The target is dihydrodipicolinate reductase from Nitratireductor sp., possibly a single domain of it.

Target sequence: MWIIRVLTFWLLGTSSLMAAALSEPEMRTVLSGNSIISPDFGCVYYDPSGKSVSVIRSGEKFDGRWIIKDGLYYSNGQCGLTGCTLDGEWPSFTFNRTDGGYTQPVIVIKGNYCEKDGIVS

Starting antibody Fv, numbered sequentially along each chain: VH: EVKLEESGGGLVQPGGSMKLSCVASRFGFKYNNLNWVRQSPEKGLEWVAQINSKAKGNATHYAESVKGRFTISRDDSKSSVYLQMNNLRAEDTGIYYCTGLPLENWGQGTLVTVSA VL: DIVMTQAAPSVPVTPGESVSISCRSSKSLVNKHGITLLYWFLQRPGQSPQLLIYRVSERYSGVPDRFSGSGSGTAFTLRISRVEAEDVGVYYCMQLLGAVLTFGAGTKLELK

Predicted structure:
């Protein structure tokens, strides 16, 4: 099933049919209480309270905030001034800033993958 | 914080060539589109070129005034963006800035003077 | 290309006065997400440009509240209340609809 969708994406090469933007409820389901990782940036945990914890590859931690407002994701960083969409399908997504200037692939992992004793305290 | 540092400017004759460099400190460079913007007393700020992120295929865009003469490129492993300028004209004289979107961070710029 | 027009090349001002700087675009700057991609920059003498206002009316971090932006569609205004000497410089509007940028020609704010 997953392989079939990958092949379909390849066959449709010039189409954006596979790059679907999540609705606000879908985005909450994907992010709230879960973590993202990226090869070049460590990990971010999204606490359901709207707090976040980022852990970079060195192990250093940074506290932040996240919200979903009017169908767009906002956070400390690249999606701070202008909101981002979240596009794709579990577990592989892409943040796209709505000014067209920022695109970041991420993988979502259930739960607090980044830090067990984190921002929730 | 993001810090941008342009270099490579100087004096050049009309018809000459020059390559500008810009290095960015910290994070996120490879996921952003990058731009060159120049400034002259007569025209003020003028966008010159853009290169998209790798995720967007490193696509390039140029102002009509520089198309065919200038080439923008990037090296994400060095957090750098470049502007190769060929067949330079007096009207290319100005201070050249590199910047990302949404244009909240600017370097000091590098001065290019095209004069006989 | 979207043309950005700042009709006034300069505006003389006395400290303590309020001024407005106008900007017009050749087409609507509203993107498919309903976001108006209009930005204001200040360049003080001898300095790099700095972002003042993003998305028409949002002040960038550290910008005093005497700066305000307004407008919609194709007509935009930057207002500076109680101008201070440090506000002198050139003000640019810019559009970011799509990936292609264009700037207005600039409006120079000068002390009388």

All structures and binding effects here are computed predictions, and none has been measured.

Problem: Heavy Tyr31 hydrogen-bonds to target Ser38 and Asp40, lies along residues 102–105 and pairs its backbone with Thr103. Light His33 touches target Thr98. Which should bind more strongly, heavy Y31G/light H33Y or the starting sequence?

Solution: The variant is predicted to be stronger and becomes the parent sequence. Heavy Gly31 keeps only the backbone bond, while light Tyr33 reaches target Thr85 as well as Thr98. Heavy Lys30 loses its salt bridge to target Asp40, but light Arg55 gains a hydrogen bond to target Thr82. The larger light-chain ring may help, though neither mutation is isolated.

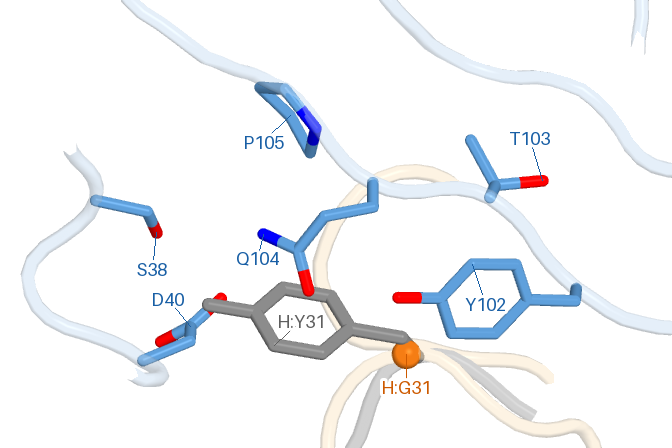
Heavy Y31G beside target Asp40 and residues 102–105, with the old side chain gray, the new one orange and target residues blue. Only one of the repeated predictions is pictured each time, with dashes for its possible hydrogen bonds; the discussion ignores those that don't recur across predictions.

Problem: Light Tyr54, in the framework, rests against target Leu81, and light Leu96 against target Asp99. Does binding rise after light Y54N/L96R?

Solution: No, predicted binding falls sharply. Light Asn54 hydrogen-bonds to the target Leu81 backbone. Light Arg96 forms a salt bridge with target Asp99 but also approaches Arg97. Repulsion and the lost aromatic surface may outweigh the new bonds.

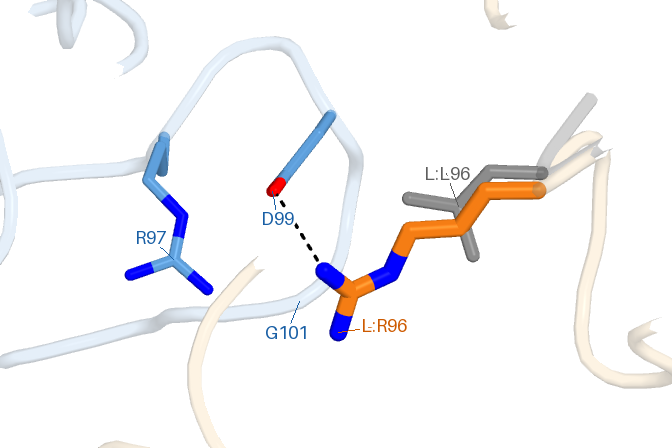
Light L96R near target Arg97 and Asp99.

Problem: Is light Y54H alone, replacing the ring against target Leu81, enhancing, neutral or detrimental?

Solution: Strongly detrimental, according to the prediction. Histidine still meets target Leu81, but a smaller, more polar ring probably suits that hydrophobic side chain less well.

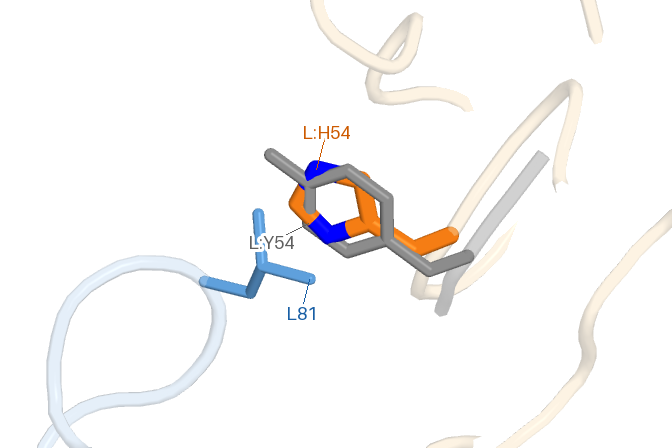
Light Y54H beside target Leu81.

Problem: Light Tyr33 covers target Thr85 and Thr98, and light Leu96 meets target Asp99. How does light Y33R/L96E compare with the parent sequence?

Solution: It is expected to underperform by a wide margin. Light Arg33 loses target Thr85, and light Glu96 brings negative charge close to target Asp99. Both charges at light 96 have now fared poorly, possibly because the target offers opposite charges nearby, although each came with another mutation.

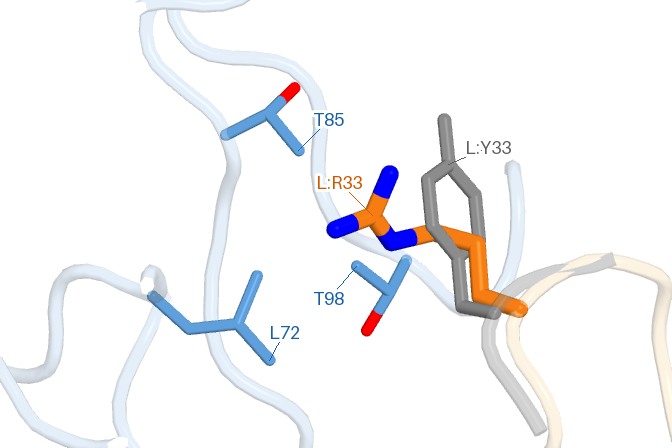
Light Y33R near target Thr85 and Thr98.

Problem: Heavy Asn33 hydrogen-bonds to the target backbone at Gly100 and Gly101. Light Tyr39 only grazes target Thr82 and Asp99. Which ranks higher, heavy N33T/light Y39T or the parent sequence?

Solution: The parent is predicted to bind far more strongly. Heavy Thr33 keeps the backbone pairing with target Gly101 but loses the bond to Gly100, perhaps because it is too short. Light Thr39 makes no lasting contact and could share the blame.

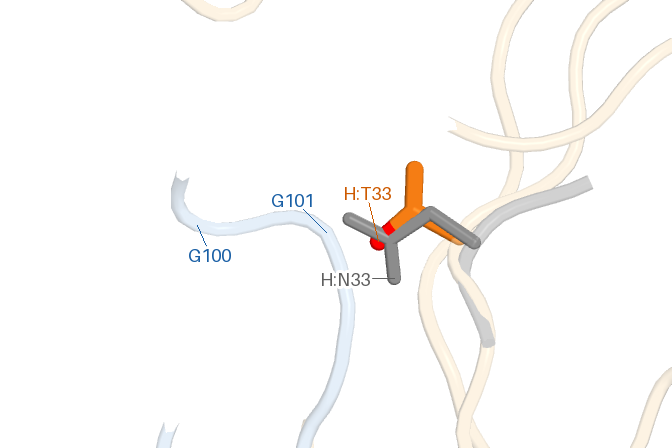
Heavy N33T beside target Gly100 and Gly101.

Problem: Light Tyr33 and Ile35 both meet target Thr98, with the tyrosine also reaching Thr85. Does light Y33F/I35V raise binding?

Solution: No, computed binding falls. Phenylalanine keeps both contacts, while valine scarcely reaches target Thr98. Either the missing hydroxyl or the shorter side chain could be responsible.

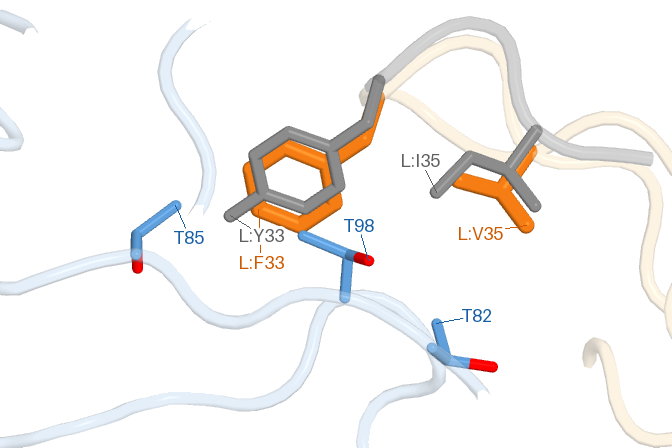
Light Y33F/I35V near target Thr85 and Thr98.

Problem: Heavy Ala55 sits against target Thr103 and Pro105, and light Ile35 is beside target Thr98. How would you classify heavy A55N/light I35T?

Solution: It is predicted to be highly detrimental. Heavy Asn55 adds a hydrogen bond to the target Thr103 backbone, but light Thr35 hardly meets the target, and light Arg55 loses its bond to target Thr82. The new bond may not repay those losses and the cost of burying an amide.

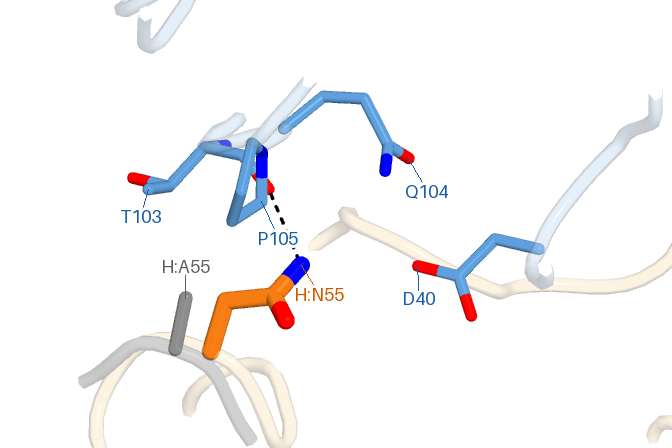
Heavy A55N beside target Thr103 and Pro105.

Problem: Heavy Leu101, in CDR-H3, touches target Gly101 and bonds to target Arg97 through its own backbone. How does heavy L101T fare?

Solution: It probably outperforms the parent in modelled binding, and it is carried forward. The contacts are unchanged and do not explain the gain. A compact polar side chain may simply fit this loop better.

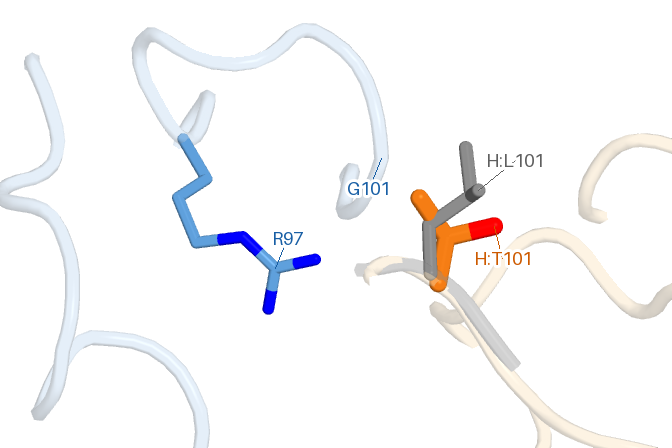
Heavy L101T near target Arg97 and Gly101.

Problem: Heavy Gly28 brushes target Gln78 and Tyr102, while heavy Pro102 brushes target Leu81, Arg97 and Asp99. Which binds more strongly, heavy G28H/P102Y or the parent sequence?

Solution: The prediction favors the parent by far. The variant cannot be placed reliably on the target, so its contacts are unknown. Replacing glycine and proline could alter either loop's shape.

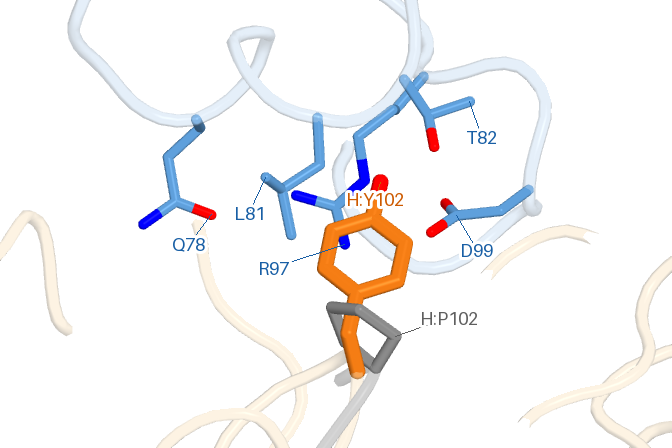
Heavy P102Y laid onto the parent's pose, near target Leu81, Arg97 and Asp99.

Problem: Does binding rise with heavy G28H alone, at the position skirting target Gln78 and Tyr102?

Solution: No, predicted binding stays about level, and the parent is kept. Heavy His28 gains a backbone hydrogen bond to target Gln78 without clear benefit. This tolerance points to heavy P102Y as the likelier problem in the previous variant.

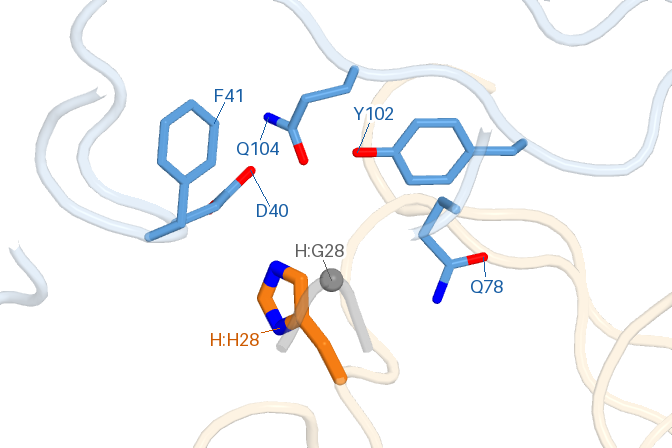
Heavy G28H near target Gln78 and Tyr102.

Problem: Heavy Phe27 lightly contacts target Gln78, and heavy Thr101 meets target Arg97 and Gly101. Is heavy F27G/T101E enhancing, neutral or detrimental?

Solution: Detrimental, as modelled. Heavy Gly27 has no stable contact. Heavy Glu101 keeps the existing contacts but forms no salt bridge with target Arg97. The lost ring or the unpaired charge may be costly.

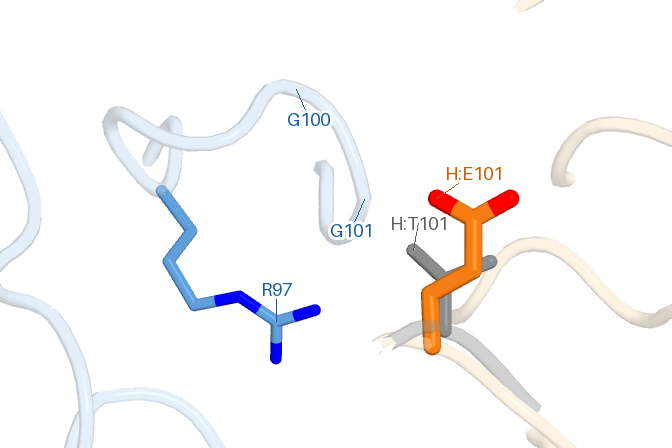
Heavy T101E near target Arg97 and Gly101.

Problem: With heavy Gly28 skirting target Gln78 and heavy Thr101 against target Gly101, what does heavy G28Y/T101Y do?

Solution: It is expected to underperform the parent. Heavy Tyr28 reaches target Asp40, Phe41 and Ile56. Heavy Tyr101 adds contact and a hydrogen bond with target Asp99, but light Leu96 loses its own contact there. The extra bulk may displace a useful neighbor.

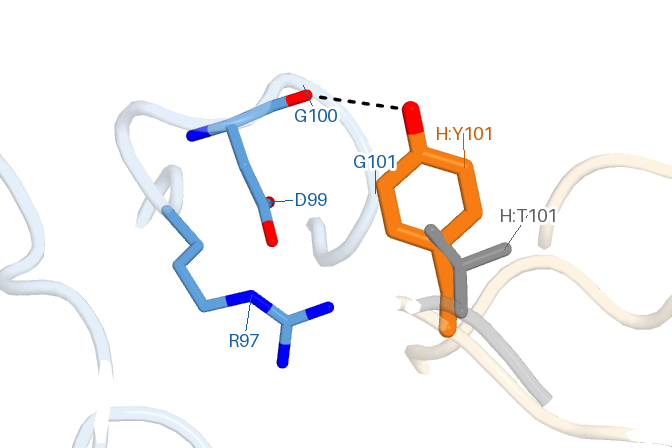
Heavy T101Y near target Arg97, Asp99 and Gly101.

Problem: Light Tyr33 spans target Thr85 and Thr98, and light Tyr54 covers target Leu81. Which ranks higher, light Y33S/Y54W or the parent sequence?

Solution: The parent is computed to be much stronger. Light Ser33 loses target Thr85. Light Trp54 still meets target Leu81, but adjacent light Arg55 lets go of target Thr82. Together with the histidine result, this suggests that light 54 needs tyrosine's particular fit, beyond merely having a ring.

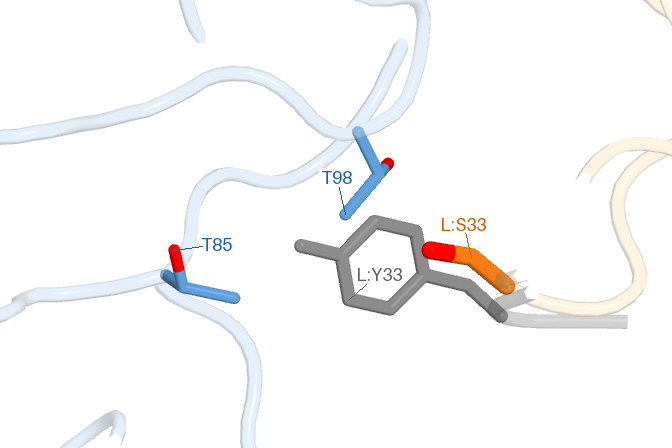
Light Y33S near target Thr85 and Thr98.

Problem: Heavy Lys30 touches target Asp40 and lies near the similarly charged target Arg57. Heavy Asn32 hydrogen-bonds to target Gln78. Does binding rise after heavy K30Y/N32L?

Solution: Yes, predicted binding rises, and this variant becomes the parent sequence. Heavy Tyr30 keeps the target Asp40 contact without the positive charge. Heavy Leu32 nestles against target Gln78 and Tyr102, and heavy Phe27 now reaches target Phe62. Less repulsion and better nonpolar packing may both contribute.

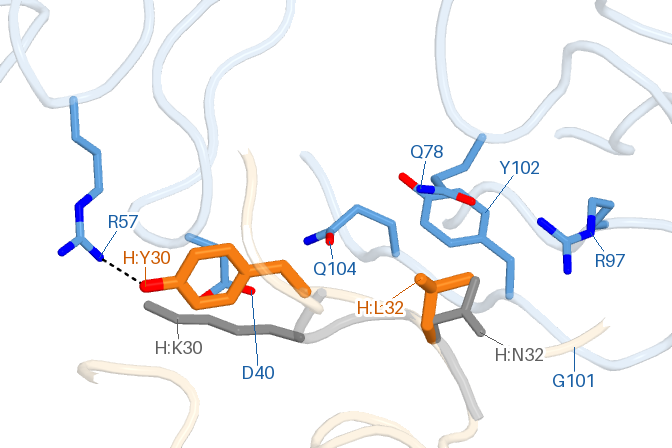
Heavy K30Y/N32L among target Asp40, Arg57, Gln78 and Tyr102.

Problem: Heavy Gly31 pairs its backbone with target Thr103, and heavy Glu104 leans on target Leu81. How would you classify heavy G31V/E104D?

Solution: The predicted effect is strongly detrimental. Heavy Val31 adds contacts along target residues 102–104, and heavy Asp104 still meets target Leu81. However, heavy Phe27 loses target Ile56 and Phe62, and heavy Leu32 loses target Gln78. Valine may shift CDR-H1, though the aspartate could also matter.

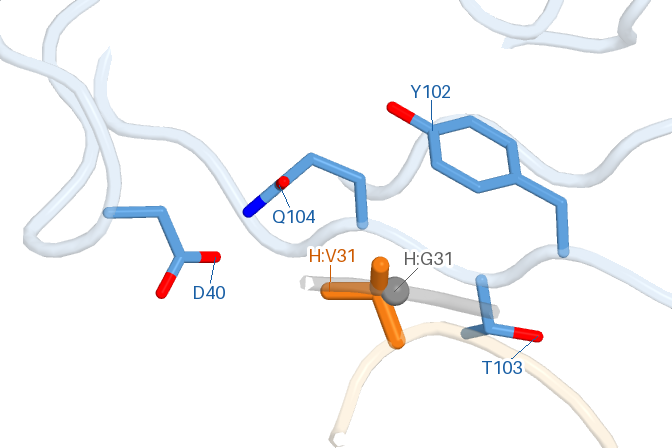
Heavy G31V beside target Tyr102, Thr103 and Gln104.

Problem: Light Asn31 hydrogen-bonds to the target Thr98 backbone, while light Ile35 now only skims target Thr82 and Thr98. How does light N31L/I35S compare with the parent sequence?

Solution: It is predicted to fall far short. Leucine's side chain cannot supply the hydrogen bond, serine makes no lasting contact, and light Arg55 loses its packing against target Thr82. The mutations probably loosen CDR-L1's hold on the target.

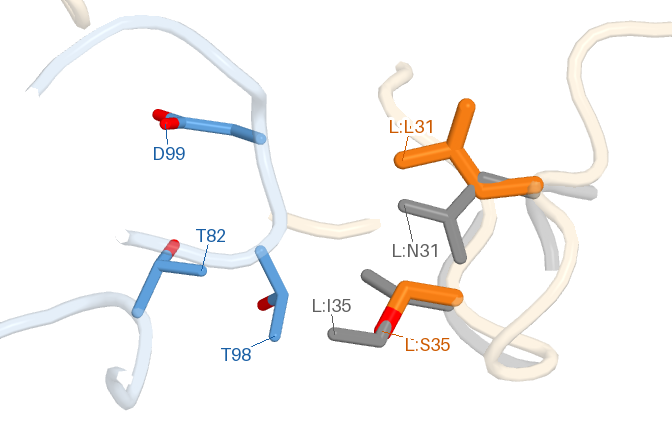
Light N31L/I35S near target Thr82, Thr98 and Asp99.

The best design carries heavy K30Y/Y31G/N32L/L101T and light H33Y. It has a confidently modelled interface and is predicted to bind far better than the starting sequence.

Final sequence: VH: EVKLEESGGGLVQPGGSMKLSCVASRFGFYGLNLNWVRQSPEKGLEWVAQINSKAKGNATHYAESVKGRFTISRDDSKSSVYLQMNNLRAEDTGIYYCTGTPLENWGQGTLVTVSA VL: DIVMTQAAPSVPVTPGESVSISCRSSKSLVNKYGITLLYWFLQRPGQSPQLLIYRVSERYSGVPDRFSGSGSGTAFTLRISRVEAEDVGVYYCMQLLGAVLTFGAGTKLELK

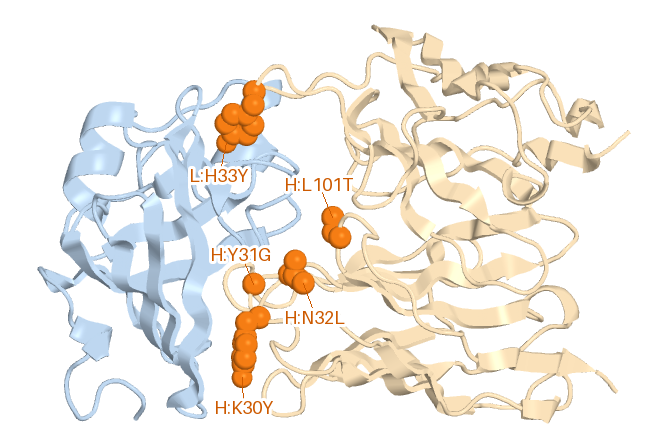
The final complex, with the target pale blue, the binder pale orange and side chains that differ from the start shown as orange spheres.

Against target residues 97–103, the predictions favor backbone hydrogen bonding, supplied by heavy Gly31, Asn33 and Thr101 and light Asn31. Small residues are favored at heavy 31, 55 and 101, with proline kept at heavy 102. Around these, the favored packing places heavy Phe27 against target Ile56 and Phe62, heavy Leu32 against target Gln78 and Tyr102, and uncharged heavy Tyr30 by target Asp40.

On the light chain, the predictions favor Tyr33 over target Thr85 and Thr98, Tyr54 against target Leu81, Arg55 reaching target Leu81 and Thr82, and neutral Leu96 beside target Asp99. They discourage charge at light 96, shortening light Ile35 and adding bulk that displaces neighbors. Most of these preferences come from paired mutations, so the firmest are tyrosine over histidine at light 54 and threonine over leucine at heavy 101.